Q: An asparagine juts from a target loop, next to a largely nonpolar helical surface. The target is an EthD domain-containing protein from Pseudomonadota, possibly just one domain of it.

Target sequence: MVKVCGNYRWKDGARFDQVYYRTEHMRITRELLLPLGLQRLESDETQSAGEPKPGAIVASSNAYFLSLAAAQAALTLAGAKLLVDVPNFTDINPEIHVCAVTRQYHVGE

Starting minibinder, 77 residues: SALLRHVLDALSKREDGEREWIVRWPPDPDDDEAAAPVTEDEAREVADEIHEREGLFSMIFRDPDGRVVIYFVRPAN

Structure prediction before any mutation:
Amino acid sequence: MVKVCGNYRWKDGARFDQVYYRTEHMRITRELLLPLGLQRLESDETQSAGEPKPGAIVASSNAYFLSLAAAQAALTLAGAKLLVDVPNFTDINPEIHVCAVTRQYHVGE
Amino acid sequence: SALLRHVLDALSKREDGEREWIVRWPPDPDDDEAAAPVTEDEAREVADEIHEREGLFSMIFRDPDGRVVIYFVRPAN
């Protein structure tokens, strides 16, 4: 299992529309990635007191694929289309990491 | 930096109507000695500068060969 992590790091004067991100952007992401082998999709909102500090992650996403090749193909085929939607919710460039999922543990195993 | 010059050169070759560009570093897989490797933080600094100067959004990741890949996209007006 390989995941594509997208992180949004706060900067002074940034805009981030959490509602659009967790609703419309995640809908678009699911639609684009499902035919490319998406297994699971998550979005996150950082929970913290006060205003975010520069460099702090304010939102993120995780898209899961069966292999590294599938994840890289998905980025190649859909990455630009996903990036086109980013200005609709933020002026922050996403930081992308491709990670091997080394352990998943579900309660009750 | 050498990455910034490479990115600016690649973007200078843009055709009218192009909205998406891919830049890889090192640019020539057969001539790795011509280009020093870069960190993801260095690539992000370059991408942030392009964002400020030209309004392009970017994604940065590494391919299987360890190359840095930067997608640039011009937002629709």
């Amino acid at each position: 299992m390989v995941k594509v992590c997208g992180n949004y790091r706060w900067k002074d004067g940034a805009r981030f529309d959490q509602v659009y991100y967790r609703t419309e952007h995640m809908r678009i992401t699911r639609e684009l990635l499902l035919p490319l082998g998406l297994q699971r999709l998550e979005s996150d909102e950082t929970q913290s007191a006060g205003e975010p500090k520069p460099g702090a992650i304010v939102a993120s996403s995780n898209a899961y694929f069966l292999s590294l090749a599938a994840a890289q193909a998905a980025l190649t085929l859909a990455g630009a289309k996903l990036l086109v939607d980013v200005p609709n919710f933020t002026d922050i460039n996403p930081e992308i990491h491709v990670c091997a999922v080394t352990r998943q543990y579900h309660v009750g195993e | 930096s050498a990455l910034l010059r490479h990115v600016l050169d690649a973007l200078s070759k843009r055709e009218d109507g192009e909205r998406e560009w891919i830049v890889r570093w090192p640019p020539d897989p057969d001539d790795d000695e011509a280009a020093a490797p870069v960190t993801e933080d260095e690539a992000r600094e370059v991408a942030d500068e392009i964002h400020e100067r030209e309004g392009l959004f970017s994604m940065i990741f590494r391919d299987p060969d360890g190359r840095v890949v930067i997608y640039f996209v011009r937002p629709a007006n």

How do they meet?

A: The binder's second strand hydrogen-bonds to that asparagine, Asn93. Its sheet covers the target's helical surface from Gln72 to Pro87, and its second helix reaches target Asp91 and Glu95. Every structure and binding outcome here comes from computation rather than experiment.

Q: Binder Phe57, on the second strand, rests against target Leu83, Val86, Pro87 and Asp91. Is F57D predicted to bind more strongly?

A: No, more weakly, and its placement is uncertain. A short, charged side chain probably suits this mostly greasy patch poorly.

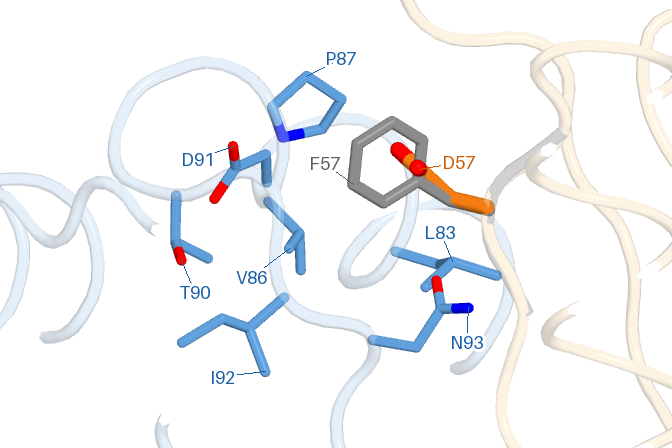
F57D laid onto the earlier pose near target Val86 and Pro87, with the old side chain gray, the new orange and target residues blue. In every panel, a dashed line is a polar contact in that particular model; only those that persist from model to model count as bonds in the text.

Q: Binder Glu15, in a loop, has no lasting target contact. How does E15D compare in predicted affinity?

A: It closely matches the starting design, which stays. Asp15 also makes no steady contact, though binder Glu20 now reaches target Val84.

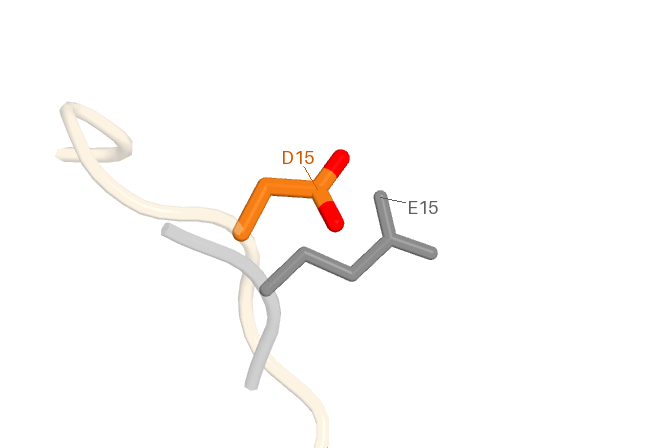
E15D, with no target residue close enough to draw.

Q: Binder Tyr71, on the third strand, lies against target Gly79 and hydrogen-bonds to the Leu75 backbone. Should Y71W bind more tightly or more loosely?

A: More tightly, in the model, so it is carried forward. Trp71 keeps those contacts and adds target Ala80 and the Thr76 backbone. Binder Phe61 gains target Thr76, and the backbones of binder Arg62 and Asp63 bond to target Gln72. The broader ring likely fills the space that glycine and alanine leave open.

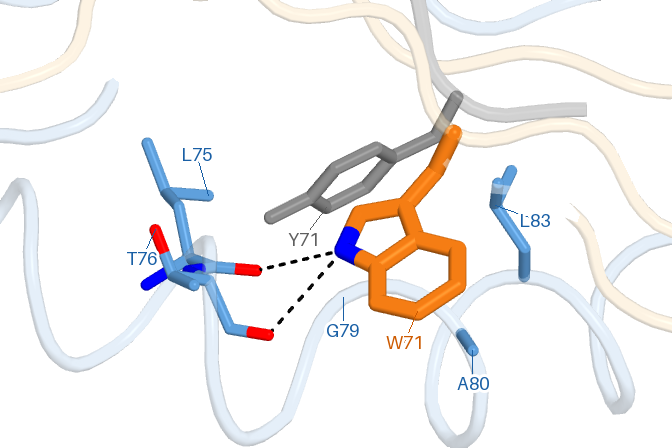
Y71W beside target Leu75, Thr76, Gly79 and Ala80.

Q: Binder Ile60, on the second strand, only grazes target Ile96. Is I60V good or bad for predicted binding?

A: Very good, and it is kept. Val60 also only grazes Ile96, so its own contacts don't explain the gain. Binder Arg44 gains a bond to the target's Ile96 backbone and binder His51 meets target Asn93, although binder Asp41 nears the like-charged target Glu95. The second helix may settle differently.

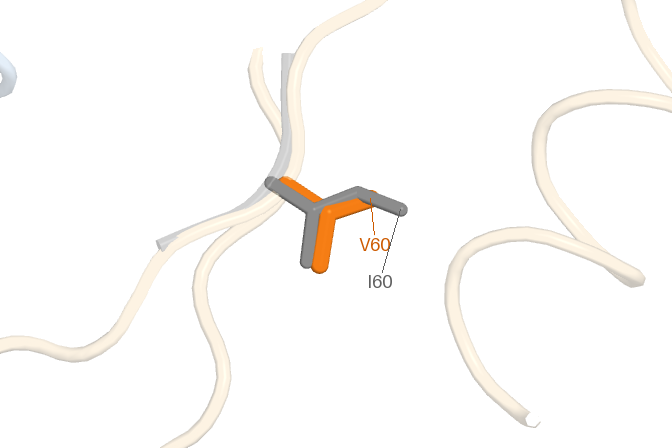
I60V, with no target residue near enough to show.

Q: Binder Trp25 has no steady contact. Arg44 forms a salt bridge with target Glu95 and bonds to the Ile96 backbone, His51 touches target Asn93 and bonds to the Asp91 backbone, and Phe57 covers target Val86, Pro87 and Asp91. Does W25Y/R44K/H51F/F57Y raise, lower or preserve predicted binding?

A: It raises it, becoming the best design so far. Tyr25 stays out of contact. Lys44 lies against target Glu95 and bonds to the Pro94 backbone, Phe51 rests on target Asn93, and Tyr57 covers target Val86 and Pro87 while bonding to the Thr90 backbone. Binder Asp41 no longer crowds Glu95. No single mutation can take the credit.

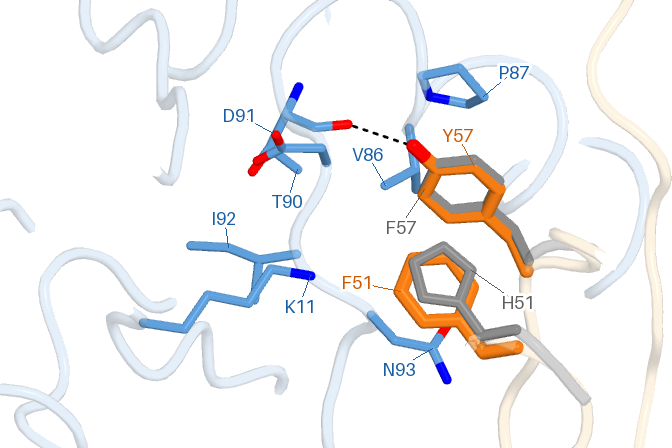
F57Y and H51F near target Val86, Pro87, Thr90 and Asn93.

Q: Binder Tyr57 now holds target Val86, Pro87 and Thr90. After Y57L, is binding expected to be more or less avid?

A: Far less avid. Leu57 touches target Leu83 and Pro87 but loses Val86 and Thr90. Binder Lys44 lets go of the target, and binder Asp48 loses a hydrogen bond to target Asn93. Greasiness alone seems insufficient without a ring's reach.

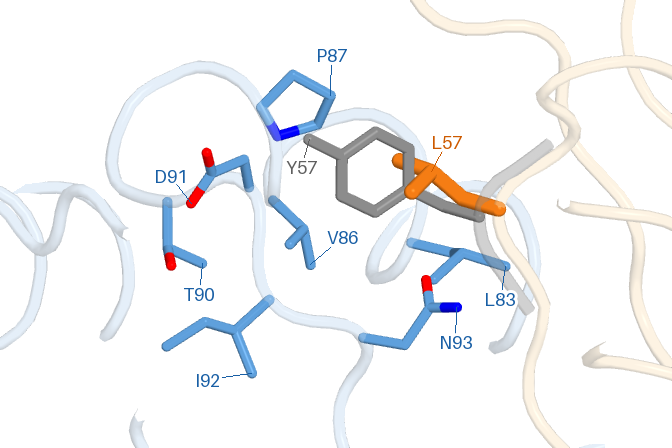
Y57L among target Leu83, Val86, Pro87 and Thr90.

Q: Binder Arg62, on the second strand, bonds to target Gln72 through its backbone. Is R62G predicted to bind more strongly?

A: No, it appears comparable and is not adopted. Gly62 keeps that bond, which needs no side chain, though binder Asp63 loses its own.

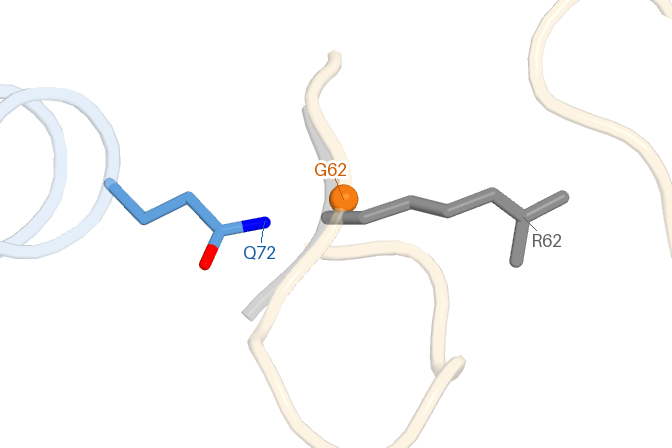
R62G beside target Gln72.

Q: Binder Ser58, on the same strand, bonds to target Asn93 through both backbone and side chain. How does S58A compare in predicted affinity?

A: It falls far short of the best design so far, with no reliable placement. Alanine lacks the hydroxyl, which suggests that the side-chain bond helps anchor the strand.

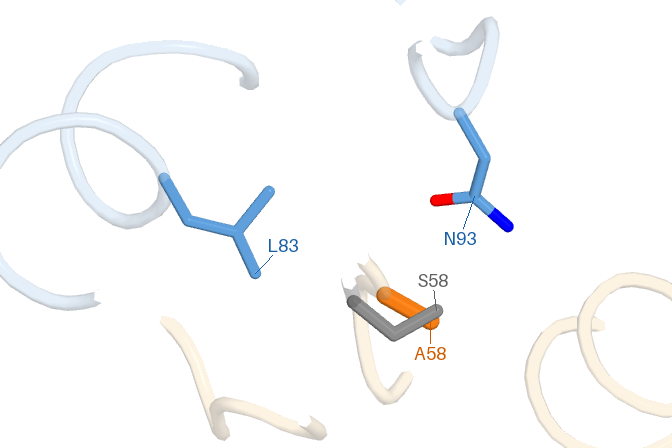
S58A near target Leu83 and Asn93.

Q: Binder Glu52, on the second helix, just brushes target Lys11. Does the model have E52R binding more tightly or more loosely?

A: Much more loosely. Arg52 makes no steady contact, and binder Asp48 and Phe51 both lose target Asn93. Positive charge near the lysine may displace the helix, though the original contact is faint.

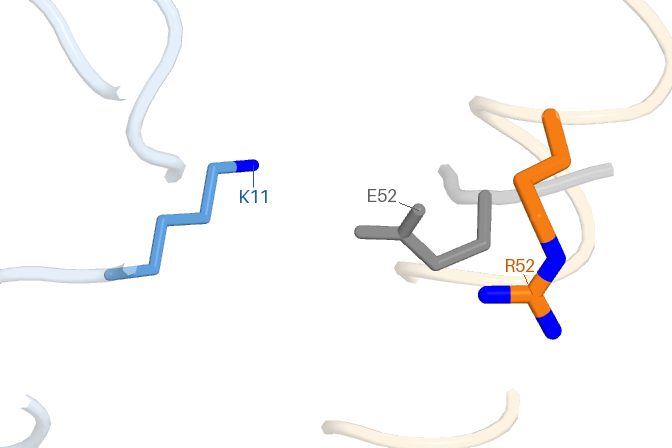
E52R near target Lys11.

Q: Binder Phe51, on that helix, leans on target Asn93. Is F51L good or bad for predicted binding?

A: Bad. Leu51 still touches Asn93, but binder Asp48 loses its bond there, and binder Lys44 trades target Pro94 and Glu95 for the Ile96 backbone. A flat ring may seat the helix better.

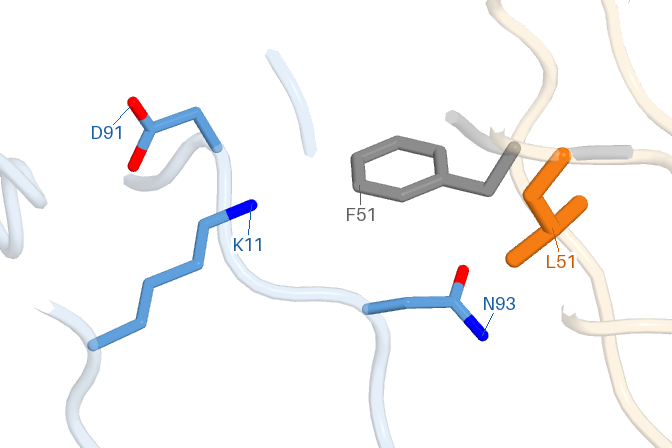
F51L near target Lys11, Asp91 and Asn93.

Q: Binder Met59, on the second strand, nestles against target Gly79, Leu83 and Ile96. Does M59Y raise, lower or preserve predicted binding?

A: It lowers it sharply. Tyr59 bonds to the backbones of target Leu75 and Ala80 but loses Ile96, while binder Glu20, Phe61 and Asp63 each lose a contact. The rigid ring probably fits less well than flexible methionine.

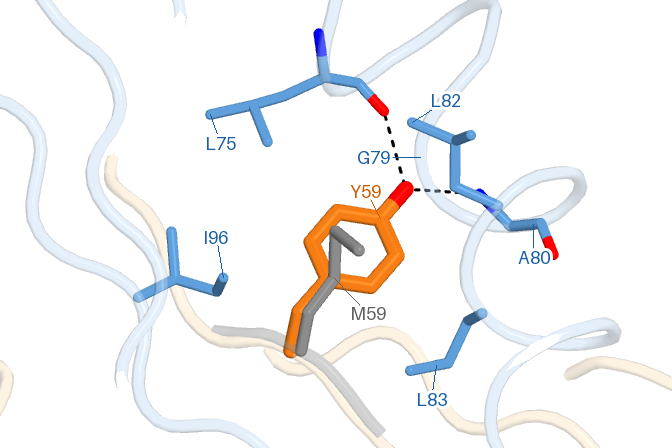
M59Y among target Leu75, Gly79, Ala80, Leu83 and Ile96.

Q: Binder Tyr57 and Pro75 both touch target Pro87, while the Arg62 and Asp63 backbones bond to target Gln72. After Y57S/R62Q/D63E/P75Q, is modelled binding more or less avid?

A: Far less avid, with no dependable pose. Losing the ring at 57 would fit the earlier steps, but these four mutations cannot be separated.

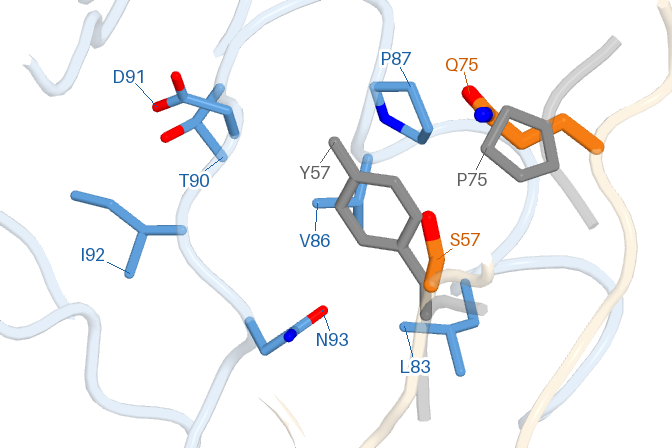
Y57S and P75Q near target Val86, Pro87 and Thr90.

Q: Binder Glu52 brushes target Lys11, Arg62 and Asp63 bond to target Gln72, and Val73 sits against target Ala80, Leu83 and Val84. Is E52D/R62M/D63N/V73R predicted to bind more strongly?

A: No, far more weakly, and its position is unresolved. Arginine on that nonpolar patch is a plausible cause, though it is not tested alone.

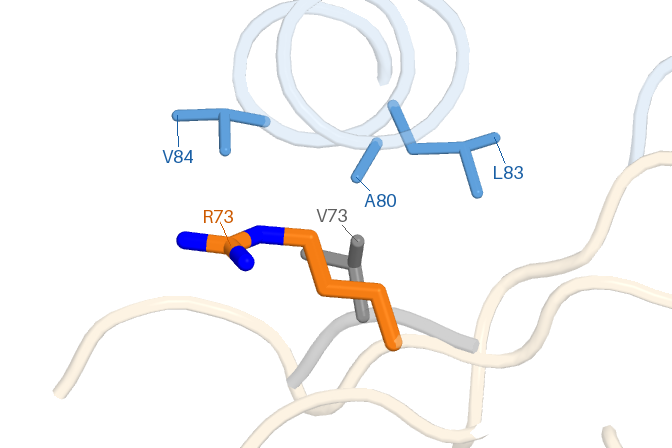
V73R beside target Ala80, Leu83 and Val84.

Q: Binder Ala43 has no steady contact, Tyr57 holds target Val86, Pro87 and Thr90, and Arg62 and Pro64 meet target Gln72. How does A43F/Y57F/R62L/P64D compare in predicted affinity?

A: It falls well short. Phe43 stays out of contact, Phe57 loses target Thr90 but adds Leu83 and Asp91, Leu62 keeps its backbone bond, and Asp64 hardly reaches target Gln72. Binder Lys44 and Asp48 also lose their contacts. The loss may be shared among the mutations.

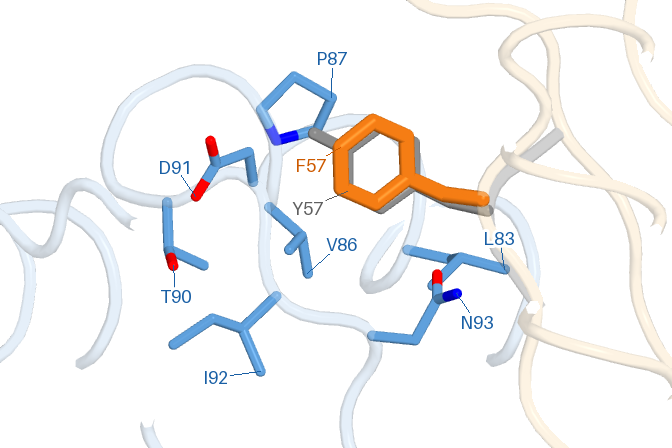
Y57F near target Leu83, Val86, Pro87, Thr90 and Asp91.

Q: Binder Lys44 meets target Pro94 and Glu95, Tyr57 spans target Val86, Pro87 and Thr90, and Phe61 and Trp71 both contact target Leu75 and Thr76. Should K44R/Y57F/F61L/W71T bind more tightly or more loosely?

A: Much more loosely, by prediction, with no trustworthy pose. Arg44 and Phe57 both occur in earlier designs that dock, so suspicion falls on removing the rings at 61 and 71, without proof.

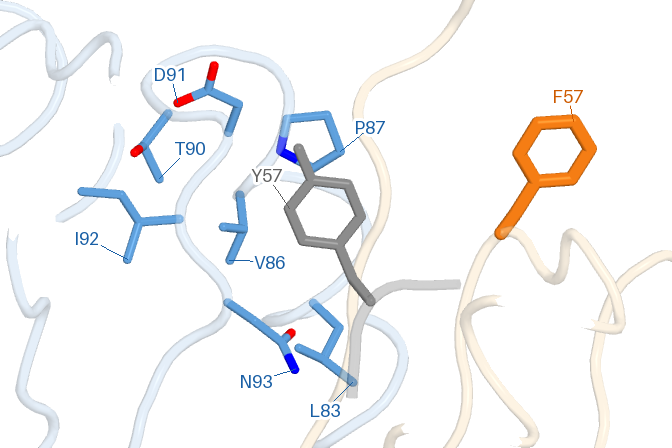
Y57F laid onto the earlier pose near target Val86, Pro87 and Thr90.

Q: Binder Glu20, on the first strand, rests against target Ala80. Is E20Q good or bad for predicted binding?

A: Neither, so Glu20 stays. Gln20 makes the same contact, suggesting that the charge matters little.

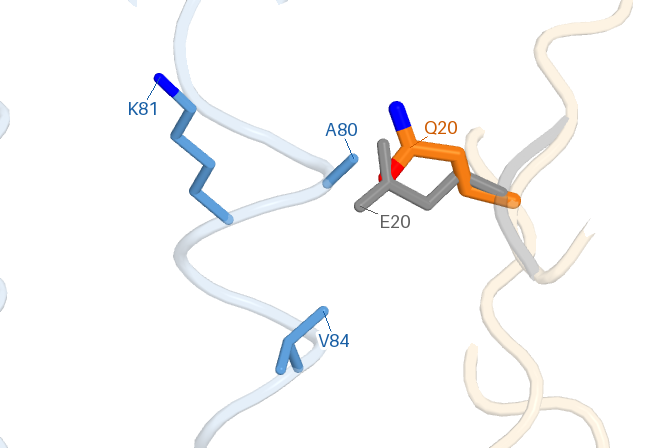
E20Q near target Ala80, Lys81 and Val84.

Q: Binder Trp71 covers target Gly79 and Ala80 and bonds to the Leu75 and Thr76 backbones. Does W71Y raise, lower or preserve predicted binding?

A: It lowers it greatly. Tyr71 keeps much of the packing but loses the Leu75 bond. Binder Arg62 and Asp63 release target Gln72, and binder Glu20 leaves target Ala80. Again, the larger ring seems to steady neighbouring contacts.

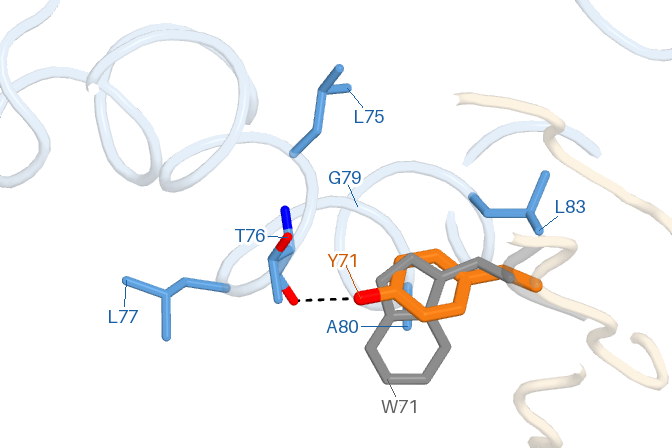
W71Y beside target Leu75, Thr76, Gly79 and Ala80.

Q: Binder Phe51 rests on target Asn93. After F51Y, is binding expected to be more or less avid?

A: Far less avid. Tyr51 only skims target Lys11, Asp91 and Asn93. Binder Lys44 gains a salt bridge to target Glu95, but its Pro94 bond goes, as does binder Asp48's bond to Asn93. There may be no room for the added hydroxyl.

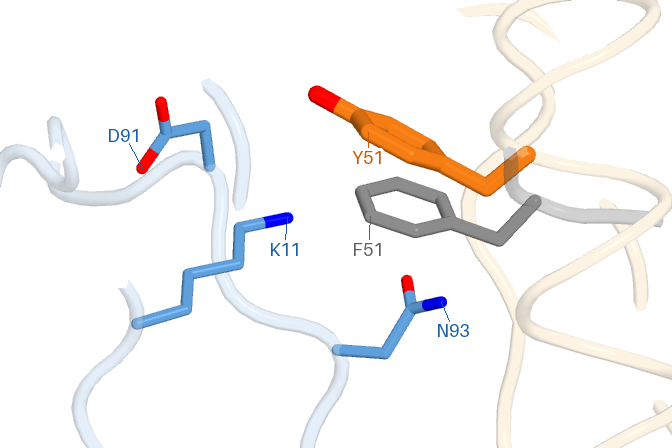
F51Y near target Lys11, Asp91 and Asn93.

Q: Binder Asp63, on the second strand, makes a backbone bond to target Gln72. Is D63N predicted to bind more strongly?

A: No, more weakly. Asn63 loses that bond and only brushes target Gln72 and Thr76. Aspartate may help shape the adjoining loop, but the contacts leave this open.

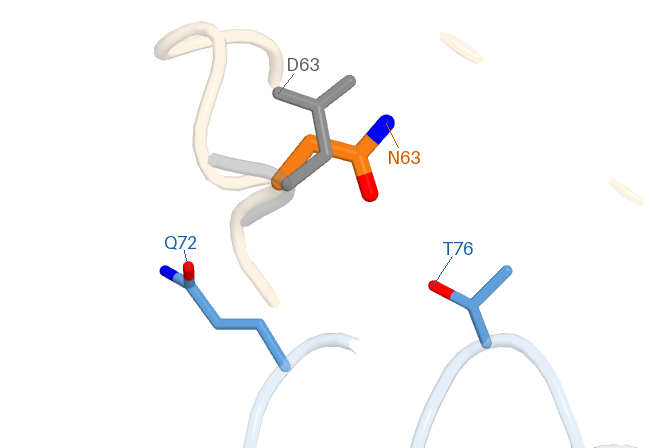
D63N near target Gln72 and Thr76.

Q: Which design comes out best overall?

A: The one from the fifth step, carrying W25Y/R44K/H51F/F57Y/I60V/Y71W. It is predicted to bind far better than the start, with a confidently modelled interface.

Final sequence: SALLRHVLDALSKREDGEREWIVRYPPDPDDDEAAAPVTEDEAKEVADEIFEREGLYSMVFRDPDGRVVIWFVRPAN

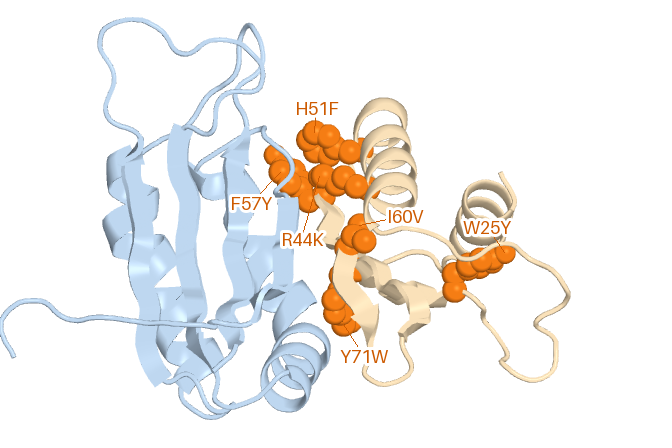
The final complex, target pale blue and binder pale orange, with side chains that differ from the start as orange spheres.

Q: What does this target want from a binder?

A: The predictions favor broad nonpolar cover of its helical surface: tryptophan at binder position 71 over target Gly79 and Ala80, flexible methionine at 59, and an aromatic ring at 57 against target Val86 and Pro87. Binder Phe61 and Val73 complete that cover, though neither is changed alone.

Around target Asn93, they favor a serine hydroxyl at binder position 58 and phenylalanine at 51, with Asp48 bonding to the asparagine and Lys44 beside target Pro94 and Glu95. They also prefer valine to isoleucine at binder position 60, and aspartate to asparagine at 63. Binder positions 15, 20 and 62 tolerate the single mutations tried.

The changes to avoid, on these predictions, are dropping the ring at 57 or the hydroxyl at 58, placing tyrosine at 51, 59 or 71, and putting arginine at 52 near target Lys11.